Designing a nanobody against a Listeria 3D domain-containing protein

The target, a 3D domain-containing protein from Listeria or possibly one domain of it: MQVNTEKINKTRDIKKSENSAENDWQTGEFTAYYPANNALQGGTVTAKGDNLCDSLYYHGYQIVAAPPEIPFDTILEIEVDGQVIKAIVRDRGGAIKGNKFDIAMSNKANAYEFGRKNGRWRIVE

The starting binder, a nanobody (VHH) of 113 residues: EVQLVESGGGVVQPGGSLRLSCVASRITVKDNTMAWYRQTPGNQRDWLATIDSGGGTYYADSVKGRFTVSRDNAKNTVYLQMNSLRPEDTALYYCRDFDNDYWGQGTLVTVSS

Here is the predicted structure of the unmutated complex.
Amino acid sequence: MQVNTEKINKTRDIKKSENSAENDWQTGEFTAYYPANNALQGGTVTAKGDNLCDSLYYHGYQIVAAPPEIPFDTILEIEVDGQVIKAIVRDRGGAIKGNKFDIAMSNKANAYEFGRKNGRWRIVE
Amino acid sequence: EVQLVESGGGVVQPGGSLRLSCVASRITVKDNTMAWYRQTPGNQRDWLATIDSGGGTYYADSVKGRFTVSRDNAKNTVYLQMNSLRPEDTALYYCRDFDNDYWGQGTLVTVSS
Repeated sequence: MQVNTEKINKTRDIKKSENSAENDWQTGEFTAYYPANNALQGGTVTAKGDNLCDSLYYHGYQIVAAPPEIPFDTILEIEVDGQVIKAIVRDRGGAIKGNKFDIAMSNKANAYEFGRKNGRWRIVE
Repeated sequence: EVQLVESGGGVVQPGGSLRLSCVASRITVKDNTMAWYRQTPGNQRDWLATIDSGGGTYYADSVKGRFTVSRDNAKNTVYLQMNSLRPEDTALYYCRDFDNDYWGQGTLVTVSS
């Protein structure tokens, strides 16, 4: 209930939610992946059973792989390349540990072009 | 631990050619998607070319027609043939195992007259 509300109006002086948001950000390293029809690419199905060929989004949030310390279904904001995306943890990967995340994309070229980038992330509460 | 070792970089005149090599260990290049990137100081790494496990190849528009990615599965090696080199191609060139996100240490290519 309290986590799901995402309202911070209970602390009515939090007109500085952007300031609180800046304090909540953590640095991270980001890569991208795409659905593939072979086991080496992790296939088309996420750890939570999402078919990436059908959608890169789960309830409007972009699917990502995250370290096991971050529970599935955690909602994140990710800032990379000067853009902020709203994401949900639905997947894992052997290389996805620490502060490293893998962003699901539908286009091979976009995933290749993304490469590996530094950015910021935070858990949305 | 996957290791990727690039080699073949050097100094070349504009219009020249180089072939880069990336020797892999602890993975099989045939079974993985392998890619080449380059980086200039102060910039993000730019994707150049990819060869997937099925042998499909993909190229960034900036190098299409000049660069060719290939592999030799018996030597567990990926190649980047670079033709018609330009001063703008001067960079540190990296091999990447896309599937596991391992990167080599890079090999320097300098194109200058």

The site on the target combines helical residues (Lys108, Ala111, Tyr112, Glu113), strand residues (Glu29, Thr31, Ala32, Tyr33, Lys100, Lys117) and loop residues (Tyr34, Asn38, Gln41, Asp81, Ala95, Gly115, Arg116). Numbering runs sequentially along each chain and follows no antibody scheme. All structures and binding outcomes here are computational predictions, and none comes from an assay. Each step makes one mutation in the current lead, meaning the best design so far.

Step 1. Tyr58Phe removes the hydroxyl from a CDR2 tyrosine that has no steady contact with the target. The variant should bind more tightly than the starting design, according to the model, and it becomes the current lead. The binder shifts its pose, and Phe58 rests against target Tyr112. A plain phenyl ring is easier to bury than one bearing a hydroxyl, which may explain the gain, although the shift makes it hard to credit a single contact.

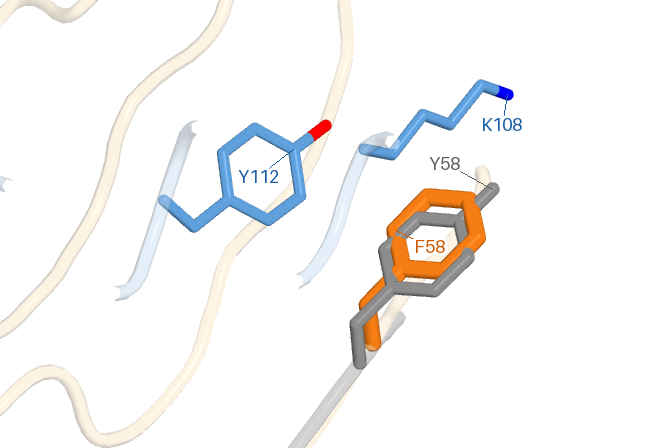
Tyr58Phe is shown near target Lys108 and Tyr112, with the old side chain gray, the new one orange and the target's residues blue, as in all the close-ups. These views use one predicted model apiece and draw its polar contacts as dashes; the text goes by what most predictions agree on, which may be fewer bonds.

Step 2. Ser53Gly strips the side chain from another CDR2 residue, which at this stage makes no consistent contact with the target. With this mutation, the binder is predicted to hold the target far less firmly, so Ser53 stays. The variant has no reliable placement on the target, and no lost contact explains why. One possibility is that glycine, with its greater backbone freedom, loosens a loop that already has glycines at positions 54 to 56.

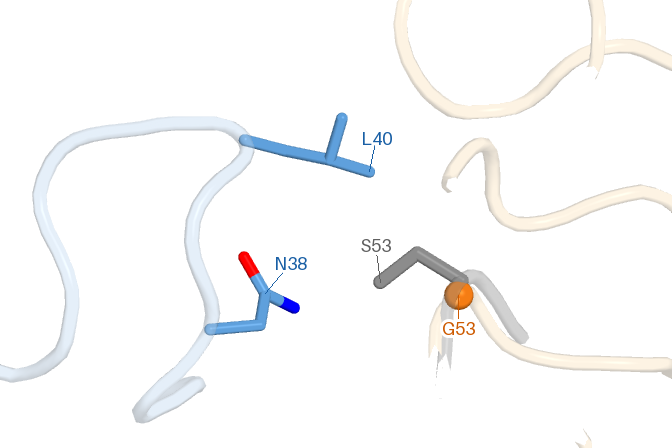
Ser53Gly is overlaid on the earlier design's pose, with target Asn38 and Leu40.

Step 3. Thr33Asp puts a carboxylate in CDR1, where the threonine lies against target Tyr112. With Asp33 in place, the modelled binder engages the target far better, and this variant becomes the current lead, carrying Phe58 with it. Asp33 still leans on Tyr112 and now hydrogen bonds to target Tyr34, Gln41 and Tyr112. Binder Asp99 also gains a hydrogen bond to Gln41. Tyrosine hydroxyls and a glutamine amide are good donors, so a short side chain with two accepting oxygens probably suits this cluster better than threonine does.

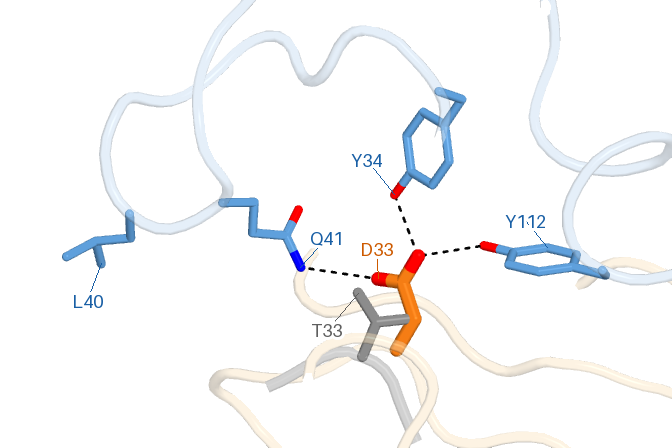
Thr33Asp is shown with target Tyr34, Leu40, Gln41 and Tyr112.

Step 4. Phe58Ala cuts away a ring that, in the current lead, touches both target Lys108 and Tyr112. If tested, the variant is expected to come out behind the lead, which keeps Phe58. Ala58 makes no lasting contact, and binder Asp33 loses its hydrogen bond to target Gln41. Taken with the tyrosine comparison, this suggests that position 58 needs both reach and a nonpolar tip, so that it can cover Tyr112 and the hydrocarbon stem of Lys108.

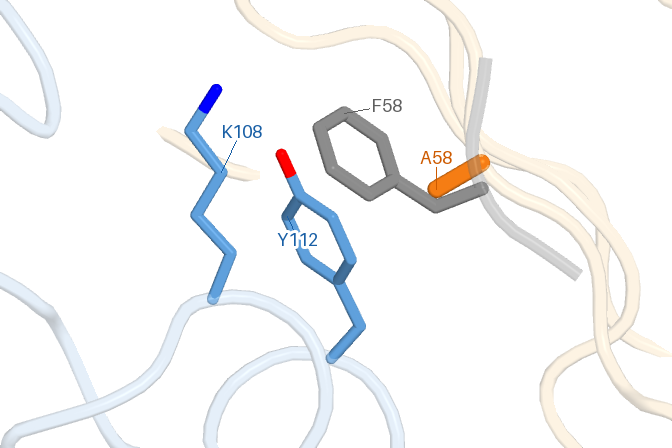
Phe58Ala is shown with target Lys108 and Tyr112.

Step 5. Asp52Ser removes the charge from a CDR2 residue that forms a salt bridge with target Lys108. Carrying this mutation, the nanobody is predicted to be a weaker binder than the lead, and Asp52 is retained. Ser52 only grazes target Tyr112. Elsewhere, binder Asp101 gains a backbone hydrogen bond with target Arg116 and no longer sits close to the like-charged Glu29. Both changes look helpful, yet they apparently fail to make up for the lost salt bridge.

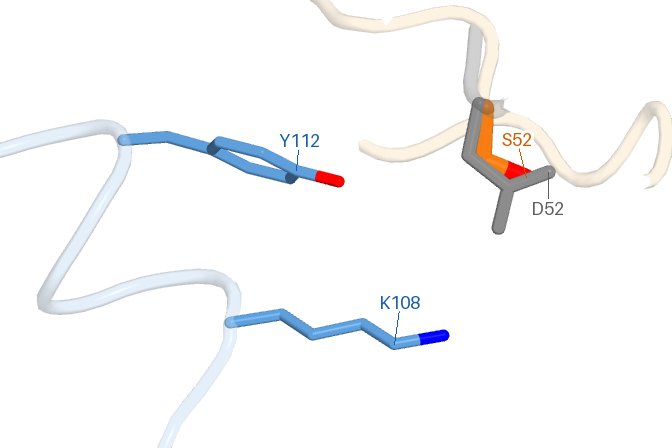
Asp52Ser is shown with target Lys108 and Tyr112.

Step 6. Asn100Ser shortens a CDR3 residue that just brushes target Ala95. Binding holds about steady, per the model, and the lead is unchanged. Ser100 makes the same glancing contact. The position seems to lie at the margin of the interface, where one small polar side chain serves as well as another.

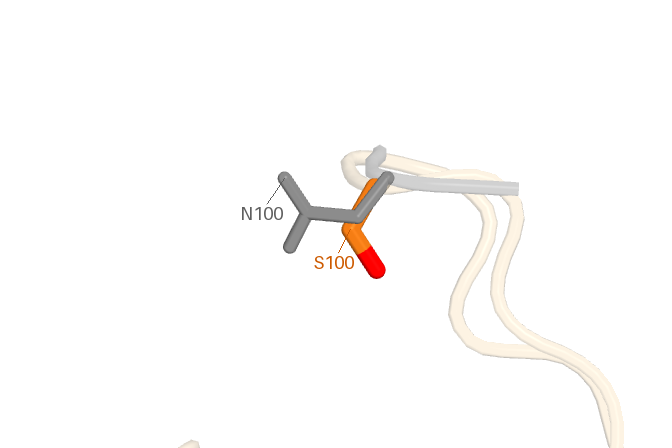
Asn100Ser is shown with no target residue close enough to be drawn.

Step 7. Asp33Ile puts a branched hydrocarbon in place of the carboxylate that hydrogen bonds to target Tyr34, Gln41 and Tyr112. The variant should bind far less tightly than the lead, by prediction, and is set aside. The model cannot settle on a bound arrangement for it. Isoleucine could in principle lie against a tyrosine ring, but it cannot accept hydrogen bonds, and it would probably leave the target's polar groups covered and without a partner.

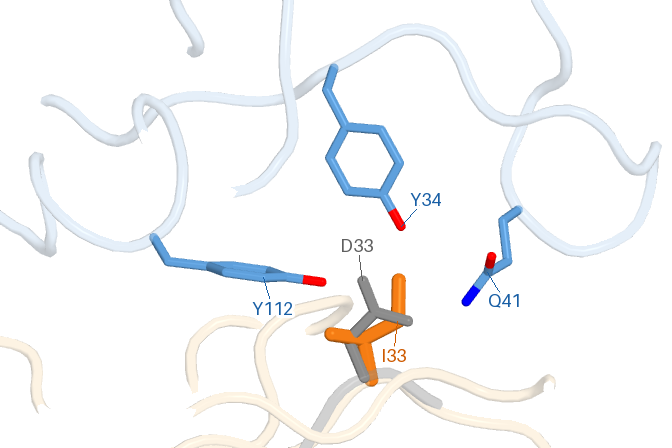
Asp33Ile is overlaid on the earlier design's pose, with target Tyr34, Gln41 and Tyr112.

Step 8. Phe98Trp enlarges a CDR3 ring that nestles against target Tyr34, Ala111 and Tyr112. With tryptophan here, the binder's computed hold on the target is far weaker, so Phe98 stays. No dependable pose emerges from which to read new contacts. A likely explanation is that phenylalanine fits this space closely, and the wider indole cannot enter without disturbing the two tyrosines that also partner binder Asp33.

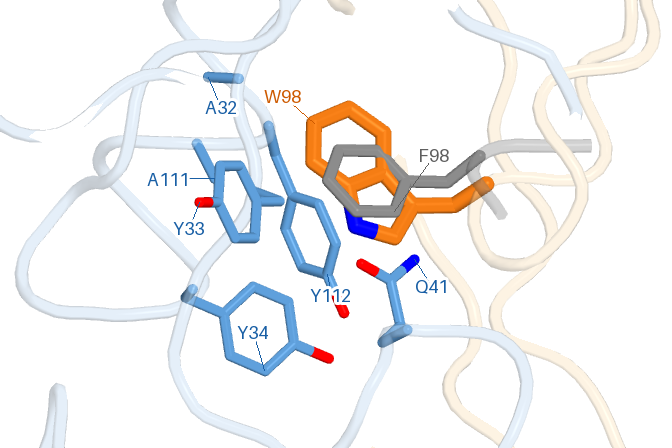
Phe98Trp is shown with target Ala32, Tyr33, Tyr34, Gln41, Ala111 and Tyr112.

Step 9. Asp101Tyr changes a CDR3 residue with mixed surroundings. The aspartate lies against target Lys100 and forms salt bridges with both Lys100 and Arg116, but it is also near the negatively charged Glu29. With Tyr101 in place, predicted engagement of the target is far worse, and the lead keeps Asp101. The variant's position on the target is left uncertain. Two salt bridges probably outweigh one unfavorable neighbor, though the bulk of tyrosine may also contribute to the loss.

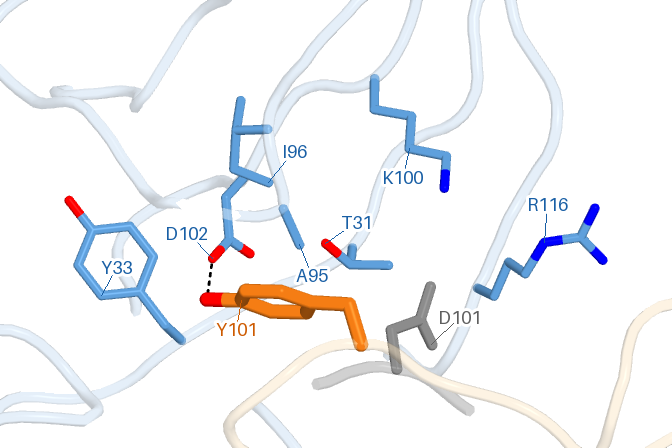
Asp101Tyr is shown with target Thr31, Tyr33, Ala95, Ile96, Lys100, Asp102 and Arg116.

Step 10. Asn32Ser alters a CDR1 residue that has no regular partner on the target. If tested, the variant is expected to come out about level with the lead, and it is not carried forward. Ser32 finds no partner either. Although it is next in sequence to binder Asp33, this side chain appears to contribute little to the interface.

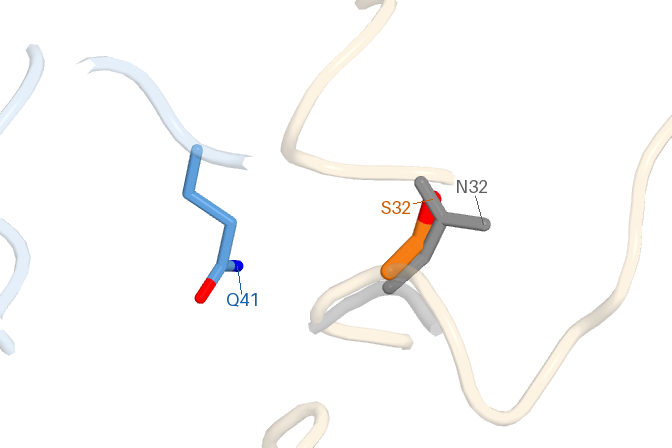
Asn32Ser is shown with target Gln41.

Step 11. Phe98Leu exchanges the ring that contacts target Tyr34, Ala111 and Tyr112 for a smaller aliphatic group. Carrying Leu98, the nanobody is predicted to be a far weaker binder, and the lead again keeps Phe98. The model gives no trustworthy complex. Since a larger aromatic and a smaller aliphatic residue both fare badly, hydrophobicity alone seems insufficient. The site probably selects for the size and flat shape of a phenyl ring.

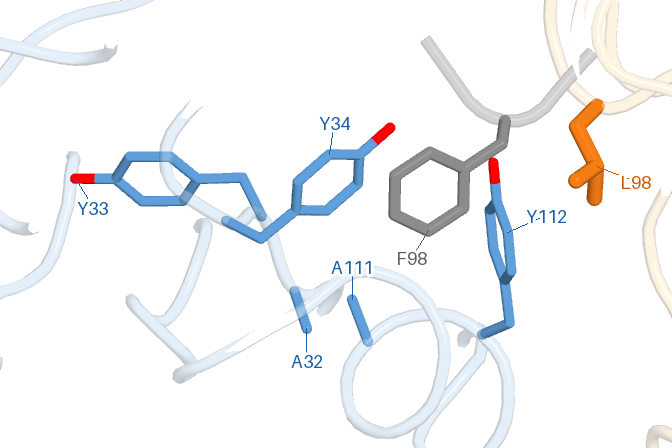
Phe98Leu is shown with target Ala32, Tyr33, Tyr34, Ala111 and Tyr112.

Step 12. Asn32Asp adds a negative charge at the CDR1 position where asparagine makes no steady target contact. Modelled binding stays about the same, so the lead stands. Asp32 also remains out of contact, while binder Asp33 loses its hydrogen bond to target Gln41. That this carries no clear cost suggests the bond is dispensable, and that the setback with Phe58Ala owes more to the missing ring.

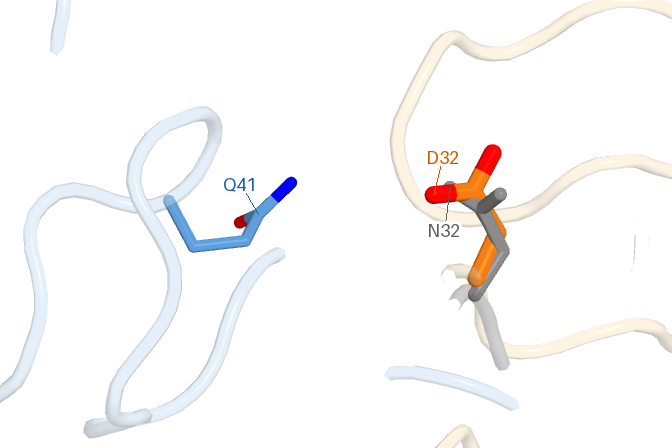
Asn32Asp is shown with target Gln41.

Step 13. Asp33Met places a long, flexible side chain where aspartate bonds to target Tyr34, Gln41 and Tyr112. The prediction is that this variant should bind far less tightly than the lead, and it is dropped. It cannot be placed on the target with any certainty. Methionine is unbranched and adapts its shape more readily than isoleucine, so their shared result points toward missing polar chemistry, although extra size remains a possible cause.

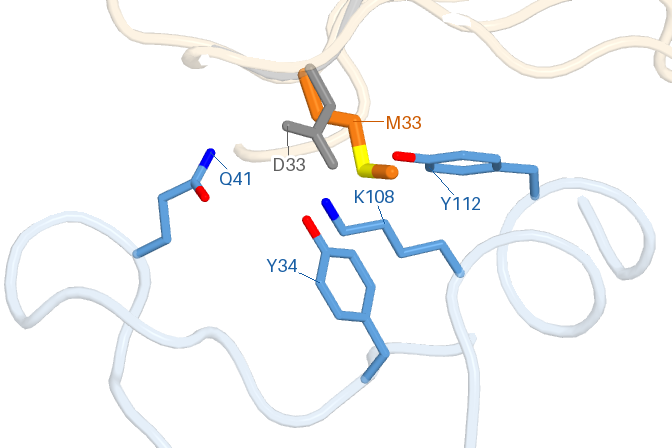
Asp33Met is overlaid on the earlier design's pose, with target Tyr34, Gln41, Lys108 and Tyr112.

Step 14. Asp33Val replaces the same hydrogen-bonding aspartate with a compact nonpolar residue. With valine, the binder is computed to hold the target far less firmly, and Asp33 remains. Once more there is no well-defined bound pose. Valine is close in size and shape to the original threonine, which does sit against target Tyr112, so bulk is an unlikely explanation. Across all five residues seen here, the simplest reading is that the site wants a hydrogen-bonding partner and prefers the carboxylate.

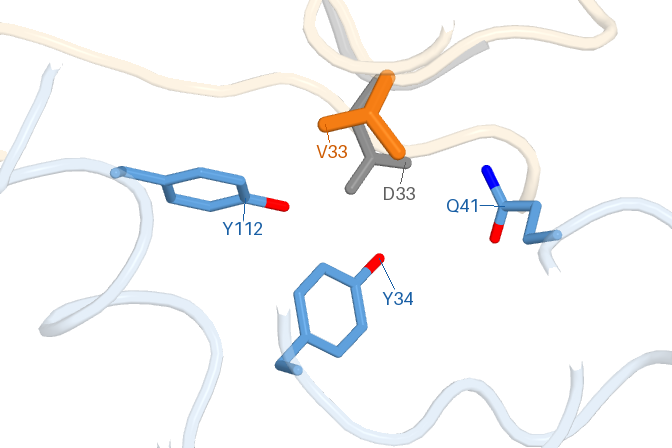
Asp33Val is overlaid on the earlier design's pose, with target Tyr34, Gln41 and Tyr112.

Step 15. Asp31Glu lengthens, by one methylene, an acidic CDR1 residue that has no persistent target contact. With Glu31 in place, the target is engaged about as well as by the lead in the model, and the mutation is not adopted. Glu31 reaches target Leu40, and binder Gln44 picks up a contact with target Lys117. These additions are probably too peripheral to matter, a reminder that more contacts need not mean a better design.

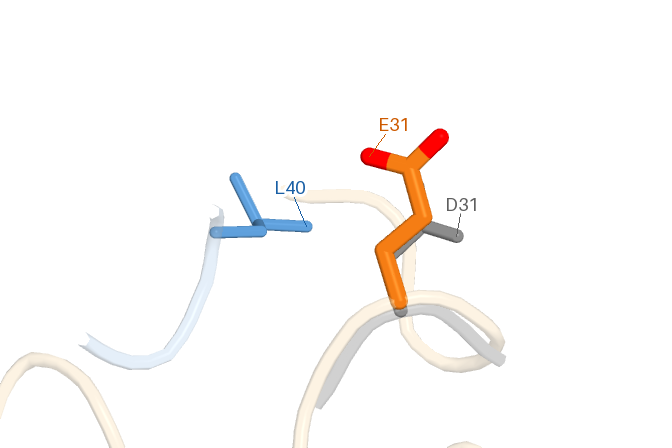
Asp31Glu is shown with target Leu40.

Step 16. Ser53Arg puts a long, positive side chain in CDR2, where the serine of the current lead now hydrogen bonds to target Gln41. If tested, the variant is expected to finish roughly level with the lead, which keeps Ser53. Arg53 makes only slight contact with target Tyr34, and binder Asp33 and Asp99 also lose their hydrogen bonds to Gln41. The contacts do not explain how these losses are offset, but they suggest that Gln41 is a secondary partner. Tolerance of arginine also fits the idea that glycine's problem, in the earlier lead, lies in backbone flexibility.

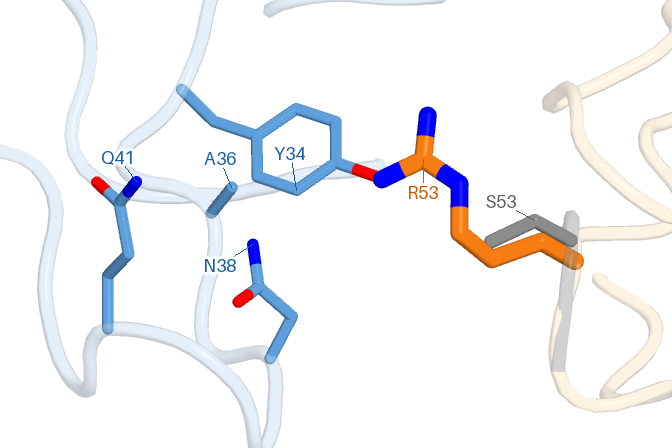
Ser53Arg is shown with target Tyr34, Ala36, Asn38 and Gln41.

The best design overall is the lead from step 3, which combines Tyr58Phe and Thr33Asp. It is predicted to bind far better than the starting nanobody, and its interface is modelled with confidence.

The final sequence: EVQLVESGGGVVQPGGSLRLSCVASRITVKDNDMAWYRQTPGNQRDWLATIDSGGGTFYADSVKGRFTVSRDNAKNTVYLQMNSLRPEDTALYYCRDFDNDYWGQGTLVTVSS

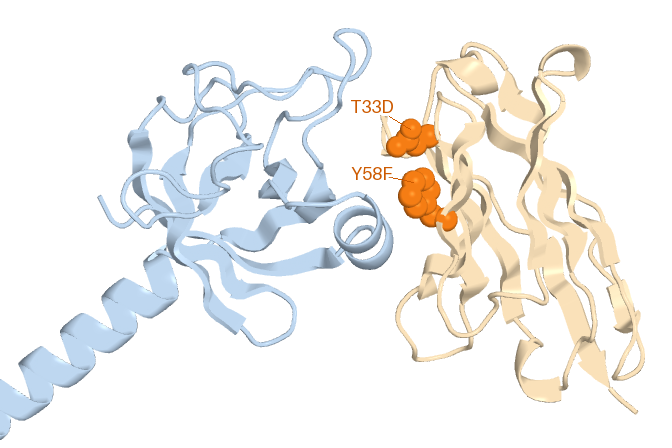
The whole final complex is shown with the target pale blue, the binder pale orange and the side chains that differ from the start as orange spheres.

The predictions favor a binder built around target Tyr112 and Tyr34. Binder position 33 needs a short polar side chain, best of all aspartate among those tried, to hydrogen bond to both tyrosines. Position 98 needs phenylalanine to fit against them and Ala111, and position 58 does best with phenylalanine covering Tyr112 and Lys108. Around this core, the predictions favor acidic residues facing the target's positive charges: Asp52 opposite Lys108, and Asp101 opposite Lys100 and Arg116.

Other binder residues complete the modelled interface, though no mutation probes them. Thr50 and Trp47 contact target Tyr112, with Trp47 also reaching Glu113, while Tyr37 hydrogen bonds to the Tyr112 backbone and touches Gly115. Trp103 lies against target Arg116, Gln44 bonds to Asp81, and Asp99 bonds to Gln41.

Binder positions 31, 32 and 100 accept the conservative changes tried, with no predicted gain, and the hydrogen bonds to target Gln41 appear expendable. The changes to avoid, on these predictions, are nonpolar residues at 33, tryptophan or leucine at 98, alanine at 58, glycine at 53, and replacements that give up the salt bridges at 52 or 101.